Engineer: The target is a type II toxin-antitoxin system mRNA interferase toxin of the RelE/StbE family, from Pseudomonadota.

Target sequence: MQEIRYTSRFKLSAGTIWSFAKKIDKLLMDAVSLLAVDEALPRSYFDHELTGEWKDFRDCHLRPDLILIYRKPDDNRLELVRLGSHSEIGF

Starting nanobody, numbered sequentially along the chain: QVQLQESGGGLVQAGGSLRLSCAASGRTDSIQIIGWFRKAPGKEREFVAAIVYILDRIYYADSVKGRFAFSRDNAKNTVYLQMNSLKPEDTAVYYCVATPFVTSELEDPTKYSYWGQGTQVTVSS

Modelled complex:
């Protein structure tokens, strides 16, 4: 079980974006629970490594336009970095 | 390791109010969910309320919604349960609970790694 950390930007985005869409709460919690124990995400999430300025980060899609950016700095930590649409994250 | 210490229980008349506190100590930065369960004689442990930190969102059991208010003081690593409009049916031992895991199954007591010793709340008619 990995220690879950999250950035200030993630925390702010989660509180703002989700205030009107409670069904997304379950999507995030289910994904994080799998990531924290190194279980595979469903293929529909398109979990993949990022490149360039996002090297060492990963992207998965909780919905077609709802992206979780995360990384694992080591075997004991899961860091939630950003949460939002493509346009909000700047993709 | 996380330790949870409840306080604020007692005897109160129906319609009254109580405020429960739970002070967390130890590896409190690892907590992802913290909240309250209750156990009445002859009943199973029942979810009351919790906050899920990654969502910064408070969830309530339907039986207490509108009467109980959950809050926290991050500087003190303490959560509170303000219980208003108390009924005899609210009589139970109230447990502070926490887990370092993220789960959407908030009402499942087996998902919580840490439990306080409990504080008795008794509501008389």
């Amino acid at each position: 079980m990995q220690e879950i950390r999250y950035t200030s930007r993630f925390k702010l985005s989660a509180g703002t974006i989700w205030s009107f869409a409670k069904k997304i709460d379950k999507l995030l919690m289910d994904a994080v629970s799998l990531l924290a124990v190194d279980e595979a995400l469903p293929r529909s999430y398109f979990d993949h490594e990022l490149t360039g300025e996002w090297k060492d980060f990963r992207d998965c899609h909780l919905r077609p336009d709802l992206i979780l950016i995360y990384r694992k700095p080591d075997d004991n930590r899961l860091e939630l970095v950003r949460l939002g649409s493509h346009s909000e994250i700047g993709f | 390791q996380v330790q949870l210490q409840e306080s604020g229980g007692g005897l109160v008349q129906a319609g009254g109010s109580l405020r429960l506190s739970c002070a967390a100590s130890g590896r409190t930065d690892s907590i992802q969910i913290i909240g309250w369960f209750r156990k009445a004689p002859g009943k199973e442990r029942e979810f009351v309320a919790a906050i899920v930190y990654i969502l910064d969102r408070i969830y309530y059991a339907d039986s207490v919604k509108g009467r109980f208010a959950f809050s926290r003081d991050n500087a003190k690593n303490t959560v509170y349960l303000q219980m208003n409009s108390l009924k005899p049916e609210d009589t139970a031992v109230y447990y502070c609970v926490a887990t370092p895991f993220v789960t959407s199954e908030l009402e499942d007591p087996t998902k919580y790694s840490y439990w306080g010793q409990g504080t008795q709340v008794t509501v008389s008619s």

Analyst: Every structure and every effect on binding described here comes from calculation, not from measurement.

Engineer: What does p.Leu55Val, in the binder's CDR2, do in the first round?

Analyst: It improves predicted binding and becomes the running best. Leucine lies against the target's Trp18, Asp25 and Met29. The shorter valine gives up Met29 but adds a backbone hydrogen bond to Trp18. Binder residues Gln32, Ile54 and Arg57 also gain contacts with target Tyr6, Leu80 and Lys22, respectively, so the smaller side chain may let the binder settle closer.

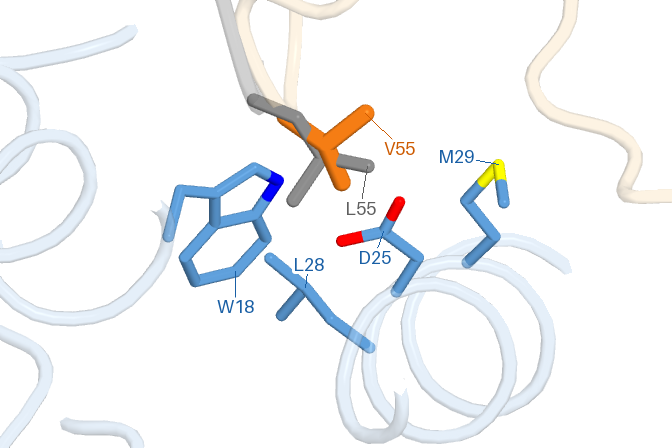
The p.Leu55Val site, with the old side chain in gray, the new one in orange, and target Trp18, Asp25, Leu28 and Met29 in blue. These views use one predicted model apiece and draw its polar contacts as dashes; a bond that most other predictions lack is treated as absent in the text.

Engineer: On that background, what about p.Arg27Leu + p.Ser30His + p.Gln32Glu + p.Ser104Thr?

Analyst: That ranks far lower, and no reliable binding arrangement emerges. In the running best, binder Arg27 forms a salt bridge with target Glu3, binder Gln32 hydrogen-bonds to target Tyr6, and binder Ser104 to target Lys26 and Asp30. Disturbing these polar links may be costly, but no single substitution can be blamed.

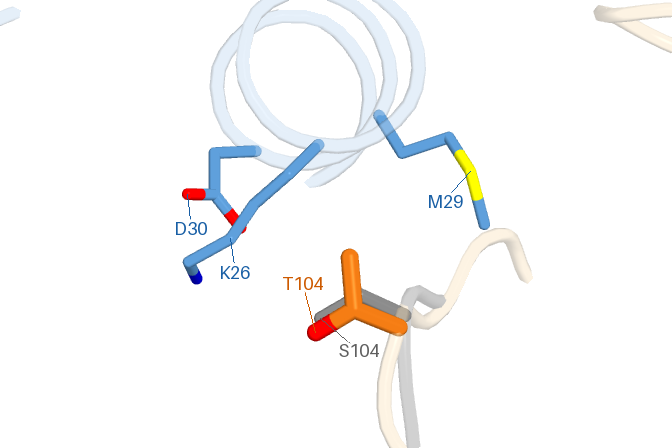
The p.Ser104Thr site beside target Lys26, Met29 and Asp30.

Engineer: How does p.Arg57Ala fare in CDR2?

Analyst: It is a poorer predicted binder. Arginine makes a salt bridge with target Asp25, hydrogen-bonds to the backbone of target Trp18 and lies along target Lys22. Alanine only grazes Asp25. Removing the positive charge near Lys22 apparently does not make up for the lost contacts.

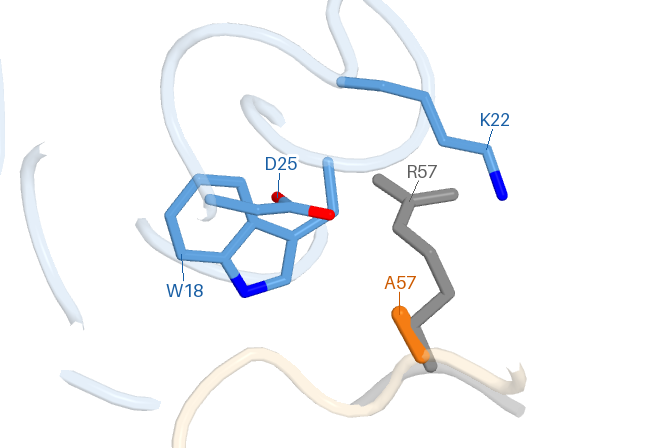
The p.Arg57Ala site with target Trp18, Lys22 and Asp25.

Engineer: And p.Ser30Tyr, in CDR1?

Analyst: Predicted binding is essentially unchanged, so serine stays. It has no consistent partner, whereas tyrosine hydrogen-bonds to target Glu3 and rests against both that residue and target Arg5. The contacts do not explain why this brings no gain.

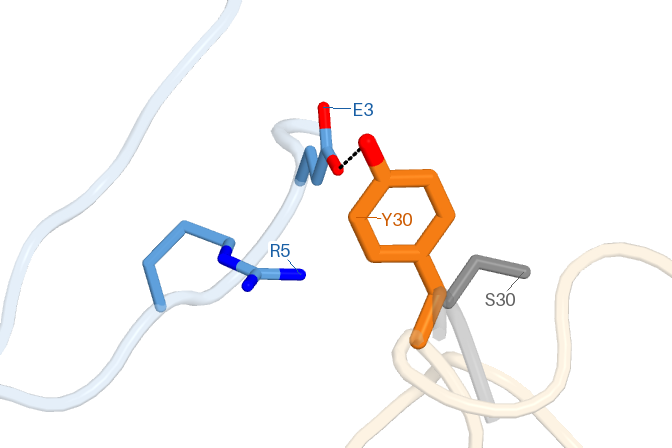
The p.Ser30Tyr site next to target Glu3 and Arg5.

Engineer: What happens with p.Thr103Arg in CDR3?

Analyst: The calculation disfavors it. Threonine and arginine both merely brush target Met29, so the contacts offer no clear reason. The branched threonine may help shape the loop, though that is only an inference.

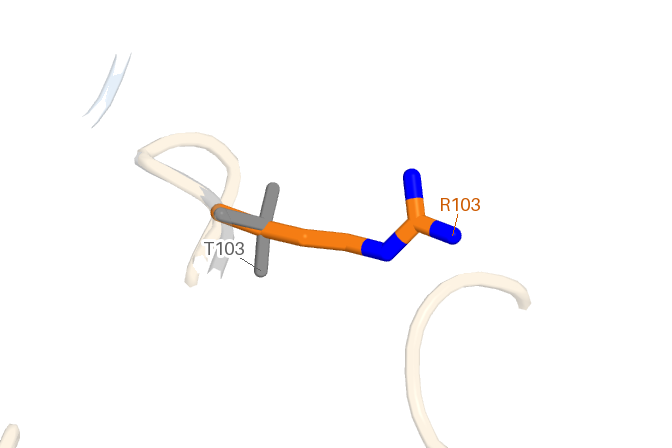
The p.Thr103Arg site, with no target residue near enough to be drawn.

Engineer: What does p.Ile34Thr do?

Analyst: It ranks about level with the running best and is not kept. Neither side chain at this CDR1 position engages the target consistently, which may be why a smaller, more polar residue is tolerated.

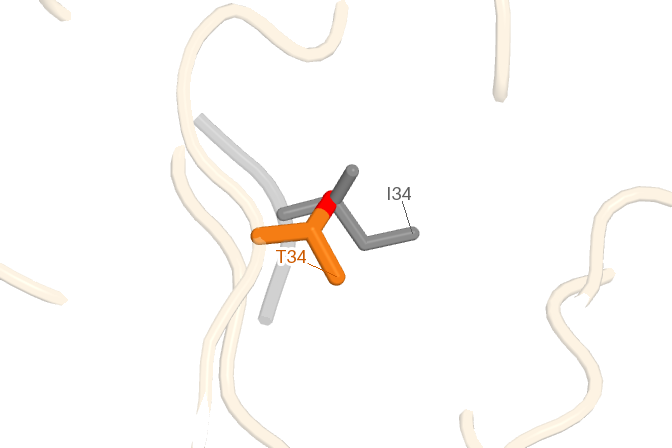
The p.Ile34Thr site, with no target residue within drawing range.

Engineer: How does the round with p.Ile54His, in CDR2, turn out?

Analyst: Predicted binding is greatly reduced. Isoleucine sits in a hydrophobic patch formed by the target's Tyr6, Phe10, Leu28, Val32 and Leu80, and the histidine variant cannot be placed with confidence. A flat, polar ring probably suits this patch much less than an aliphatic side chain does.

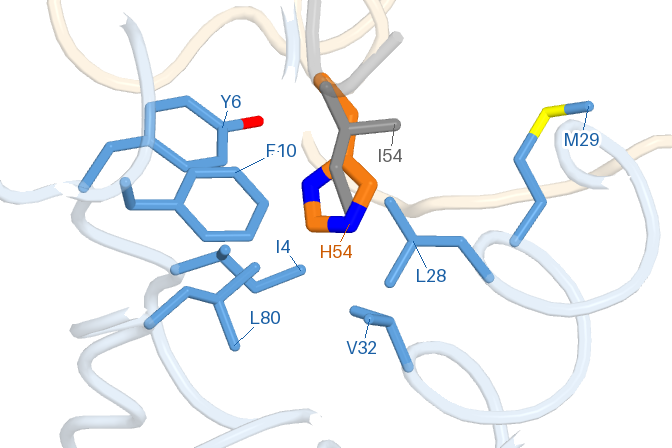
The p.Ile54His variant laid onto the earlier design's pose, among target Ile4, Tyr6, Phe10, Leu28, Met29, Val32 and Leu80.

Engineer: What about p.Phe101Leu in CDR3?

Analyst: The ranking hardly moves, and phenylalanine stays. Both side chains lie against target Met1, suggesting that this contact needs no aromatic ring. Binder Pro100 also reaches Met1, while binder Lys65 comes near the like charge of target Lys22.

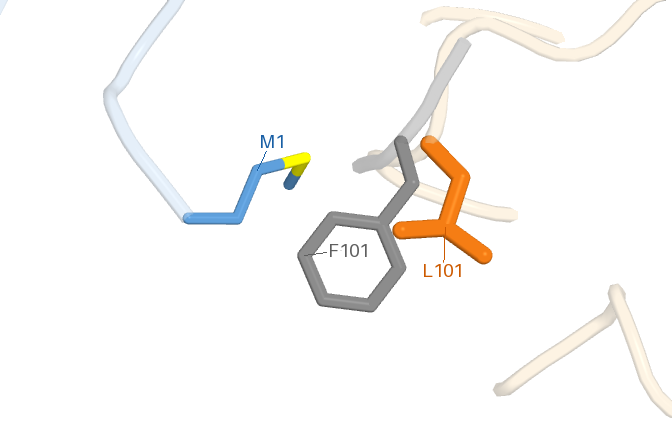
The p.Phe101Leu site with target Met1.

Engineer: And at the neighboring position, p.Val102Lys?

Analyst: That is a far poorer predicted binder, with no dependable model of the complex. Valine nestles against the target's Ile4, Met29 and Val32. Lysine would bring a long, charged side chain into these nonpolar surroundings, where shedding its water is likely to be expensive.

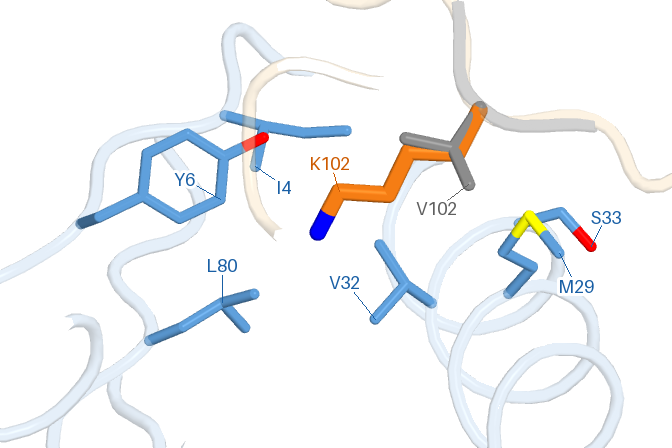
The p.Val102Lys variant overlaid on the earlier design's pose, with target Ile4, Tyr6, Met29, Val32, Ser33 and Leu80.

Engineer: What comes of p.Ile54Asn + p.Arg57Ser + p.Phe101Leu + p.Ser104Leu?

Analyst: It is strongly disfavored, and its position on the target is uncertain. The binder gives up the hydrophobic Ile54, the Arg57 charge that pairs with target Asp25, and the Ser104 hydroxyl that bonds to target Lys26 and Asp30. Since p.Phe101Leu alone is neutral, the others are likelier causes, but their effects cannot be separated.

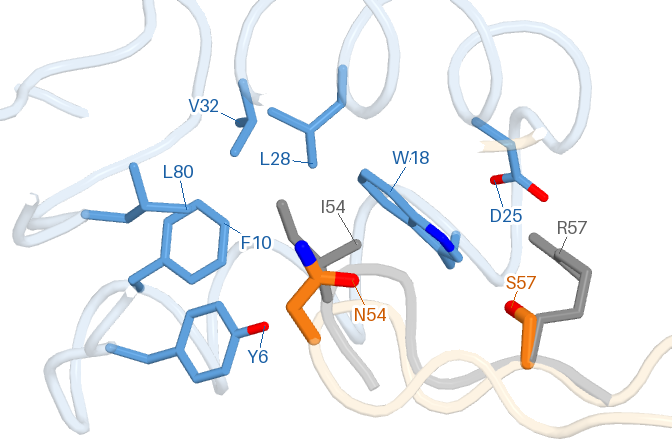
The p.Ile54Asn + p.Arg57Ser sites laid onto the earlier design's pose, with target Tyr6, Phe10, Trp18, Asp25, Leu28, Val32 and Leu80.

Engineer: How does p.Gln32Tyr do in CDR1?

Analyst: Predicted binding stays about the same, so glutamine remains. Its hydrogen bond to target Tyr6 gives way to tyrosine's contact with target Ile4, including a hydrogen bond to that residue's backbone. Binder Ile54 loses target Leu28, and binder Lys65 approaches target Lys22. The gains and losses may simply cancel.

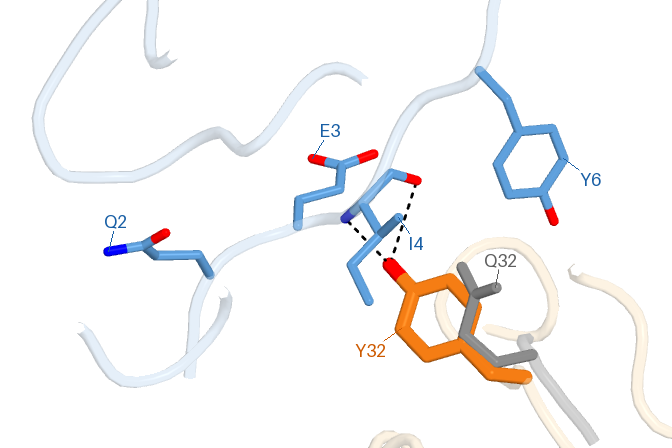
The p.Gln32Tyr site alongside target Gln2, Glu3, Ile4 and Tyr6.

Engineer: What about p.Arg27Lys + p.Ser30Arg + p.Phe101Pro + p.Thr103Asp?

Analyst: This combination ranks far below the running best and yields no trustworthy complex. Beforehand, binder Arg27 pairs with target Glu3 and binder Phe101 rests on target Met1, while the other positions make little contact. Lysine could preserve the charge pairing, and proline might distort CDR3, but this round isolates neither effect.

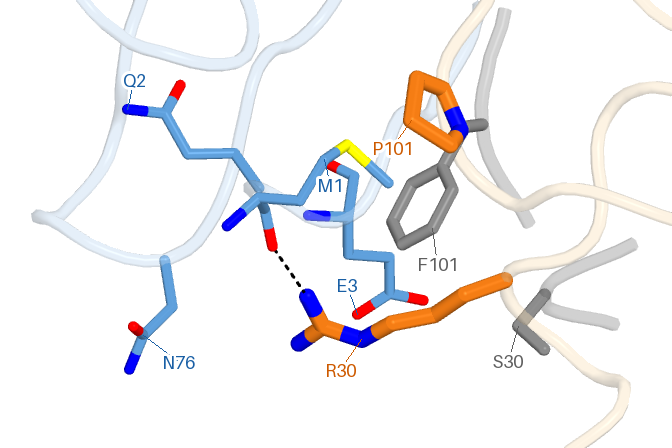
The p.Ser30Arg + p.Phe101Pro sites with target Met1, Gln2, Glu3 and Asn76.

Engineer: And p.Val52Asn + p.Val55Thr + p.Arg57His + p.Ser104Thr?

Analyst: Predicted binding falls sharply, leaving the new contacts undefined. Binder Val55 lies against target Trp18 and Asp25, and threonine makes that position more polar. Histidine is shorter than arginine and mostly uncharged, so it probably cannot maintain the Asp25 salt bridge. The substitutions at binder positions 52 and 104, both near target Met29, may also contribute.

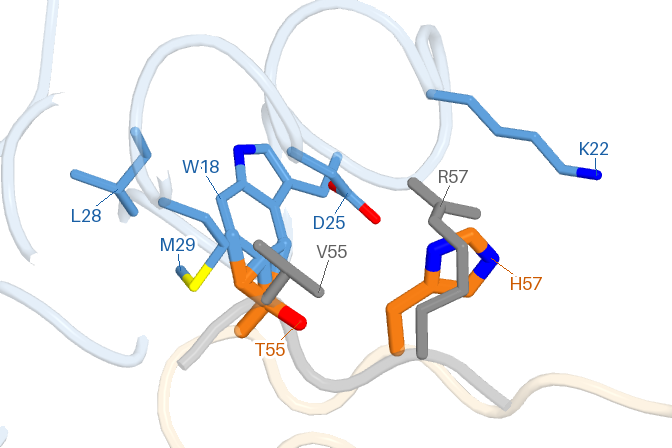
The p.Val55Thr + p.Arg57His sites with target Trp18, Lys22, Asp25, Leu28 and Met29.

Engineer: What does p.Val52Tyr do in CDR2?

Analyst: The calculation favors it, and it joins Val55 in the running best. Valine at position 52 scarcely reaches target Met29, whereas tyrosine lies against it, plausibly because aromatic rings pair well with methionine's polarizable sulfur. The neighbors shift too. Binder Ile54 trades target Leu28 for Met29, and binder Val55 moves from target Trp18 and Asp25 to Ala14 and Met29.

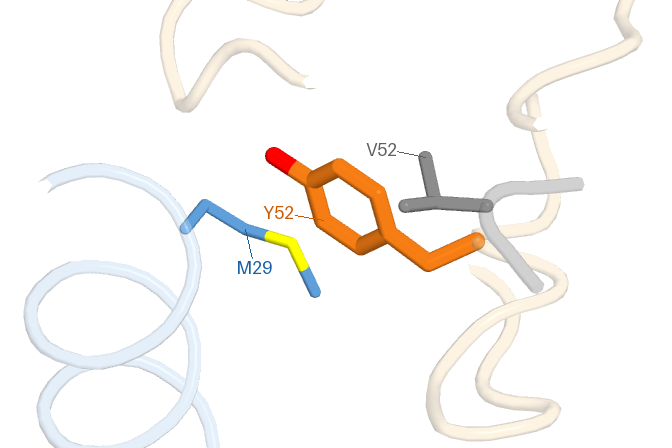
The p.Val52Tyr site beside target Met29.

Engineer: From there, how does p.Asp29Ser + p.Tyr53Asp + p.Ile54Leu + p.Phe101Arg fare?

Analyst: It is a better predicted binder, and all four substitutions carry forward. Binder Asp53 keeps tyrosine's backbone hydrogen bond to target Lys11 and adds a hydrogen bond to target Tyr6. Binder Leu54, like isoleucine, meets the target's Tyr6, Phe10, Met29 and Leu80. Binder Arg101 retains the contact with target Met1, and binder position 29 has no stable partner either way. The added hydrogen bond could explain the gain, but the credit belongs to the set.

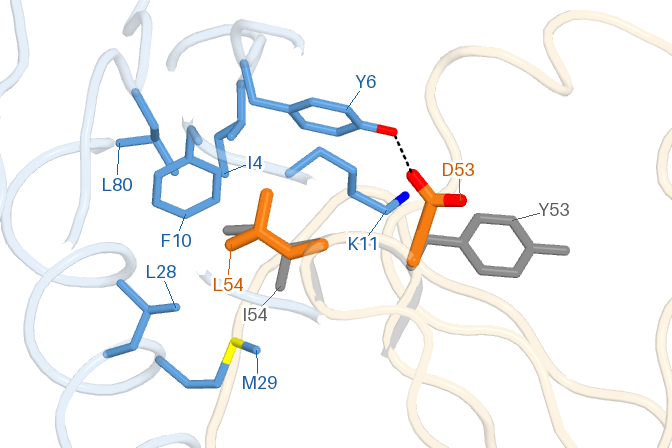
The p.Tyr53Asp + p.Ile54Leu sites among target Ile4, Tyr6, Phe10, Lys11, Leu28, Met29 and Leu80.

Engineer: What happens with p.Ser104Asn in CDR3?

Analyst: It ranks lower, so serine stays. Serine rests against target Lys26 and hydrogen-bonds to target Asp30. Asparagine keeps both interactions, adds a hydrogen bond to the Lys26 backbone and reaches target Met29, while binder Gln32 gains a hydrogen bond to target Tyr6. These extra contacts do not explain the decline, although the larger side chain may fit less comfortably.

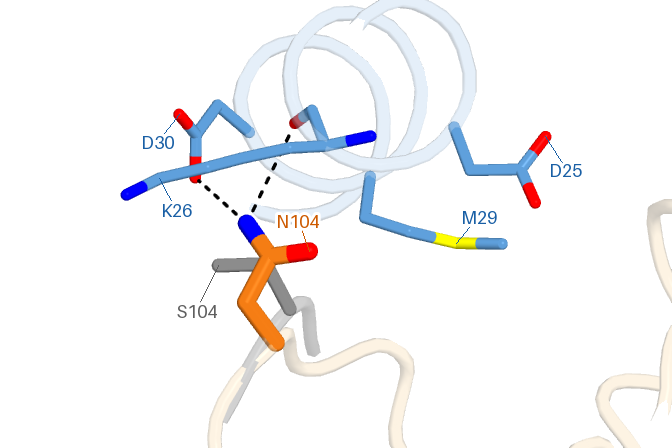
The p.Ser104Asn site with target Asp25, Lys26, Met29 and Asp30.

Engineer: Which design is best overall?

Analyst: The one carrying p.Asp29Ser + p.Val52Tyr + p.Tyr53Asp + p.Ile54Leu + p.Leu55Val + p.Phe101Arg. It ranks far higher than the starting nanobody, and its interface is predicted with confidence.

Final sequence: QVQLQESGGGLVQAGGSLRLSCAASGRTSSIQIIGWFRKAPGKEREFVAAIYDLVDRIYYADSVKGRFAFSRDNAKNTVYLQMNSLKPEDTAVYYCVATPRVTSELEDPTKYSYWGQGTQVTVSS

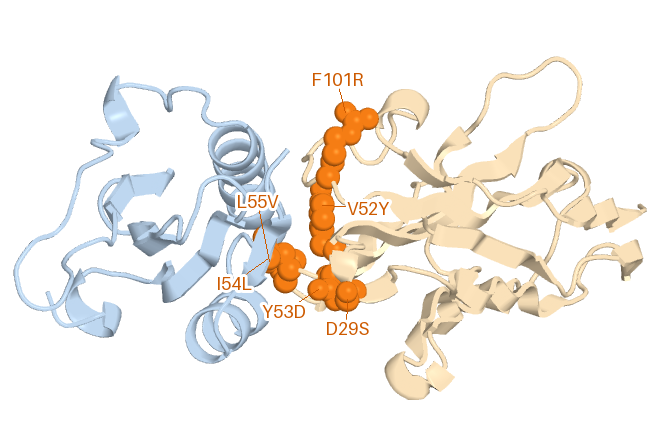
The whole final complex, with the target in pale blue, the binder in pale orange, and side chains that differ from the start as orange spheres.

Engineer: What does this target want from a binder?

Analyst: The predictions favor a hydrophobic center built from CDR2 and CDR3. Binder position 54 suits leucine or isoleucine against the target's Tyr6, Phe10, Met29 and Leu80, and binder Val102 covers the target's Ile4, Met29 and Val32. Tyrosine is preferred to valine at binder position 52, where it reaches target Met29, and valine is preferred to leucine at position 55.

Around that center, the favored design makes polar contacts. Binder Arg57 forms a salt bridge with target Asp25, which also takes a hydrogen bond from binder Tyr59. Binder Asp53 bonds to target Tyr6 and Lys11, and the binder's small Ser104 to target Asp30. Binder positions 30, 32, 34 and 101 each tolerate the single substitution tried there.

The calculations argue against polar or charged side chains at binder positions 54 and 102, trimming Arg57, arginine at 103 and asparagine at 104. Extra contacts at the edge do not by themselves improve predicted binding, so the predictions favor keeping the center nonpolar and well fitted while preserving the polar links to the target's Asp25 and Asp30.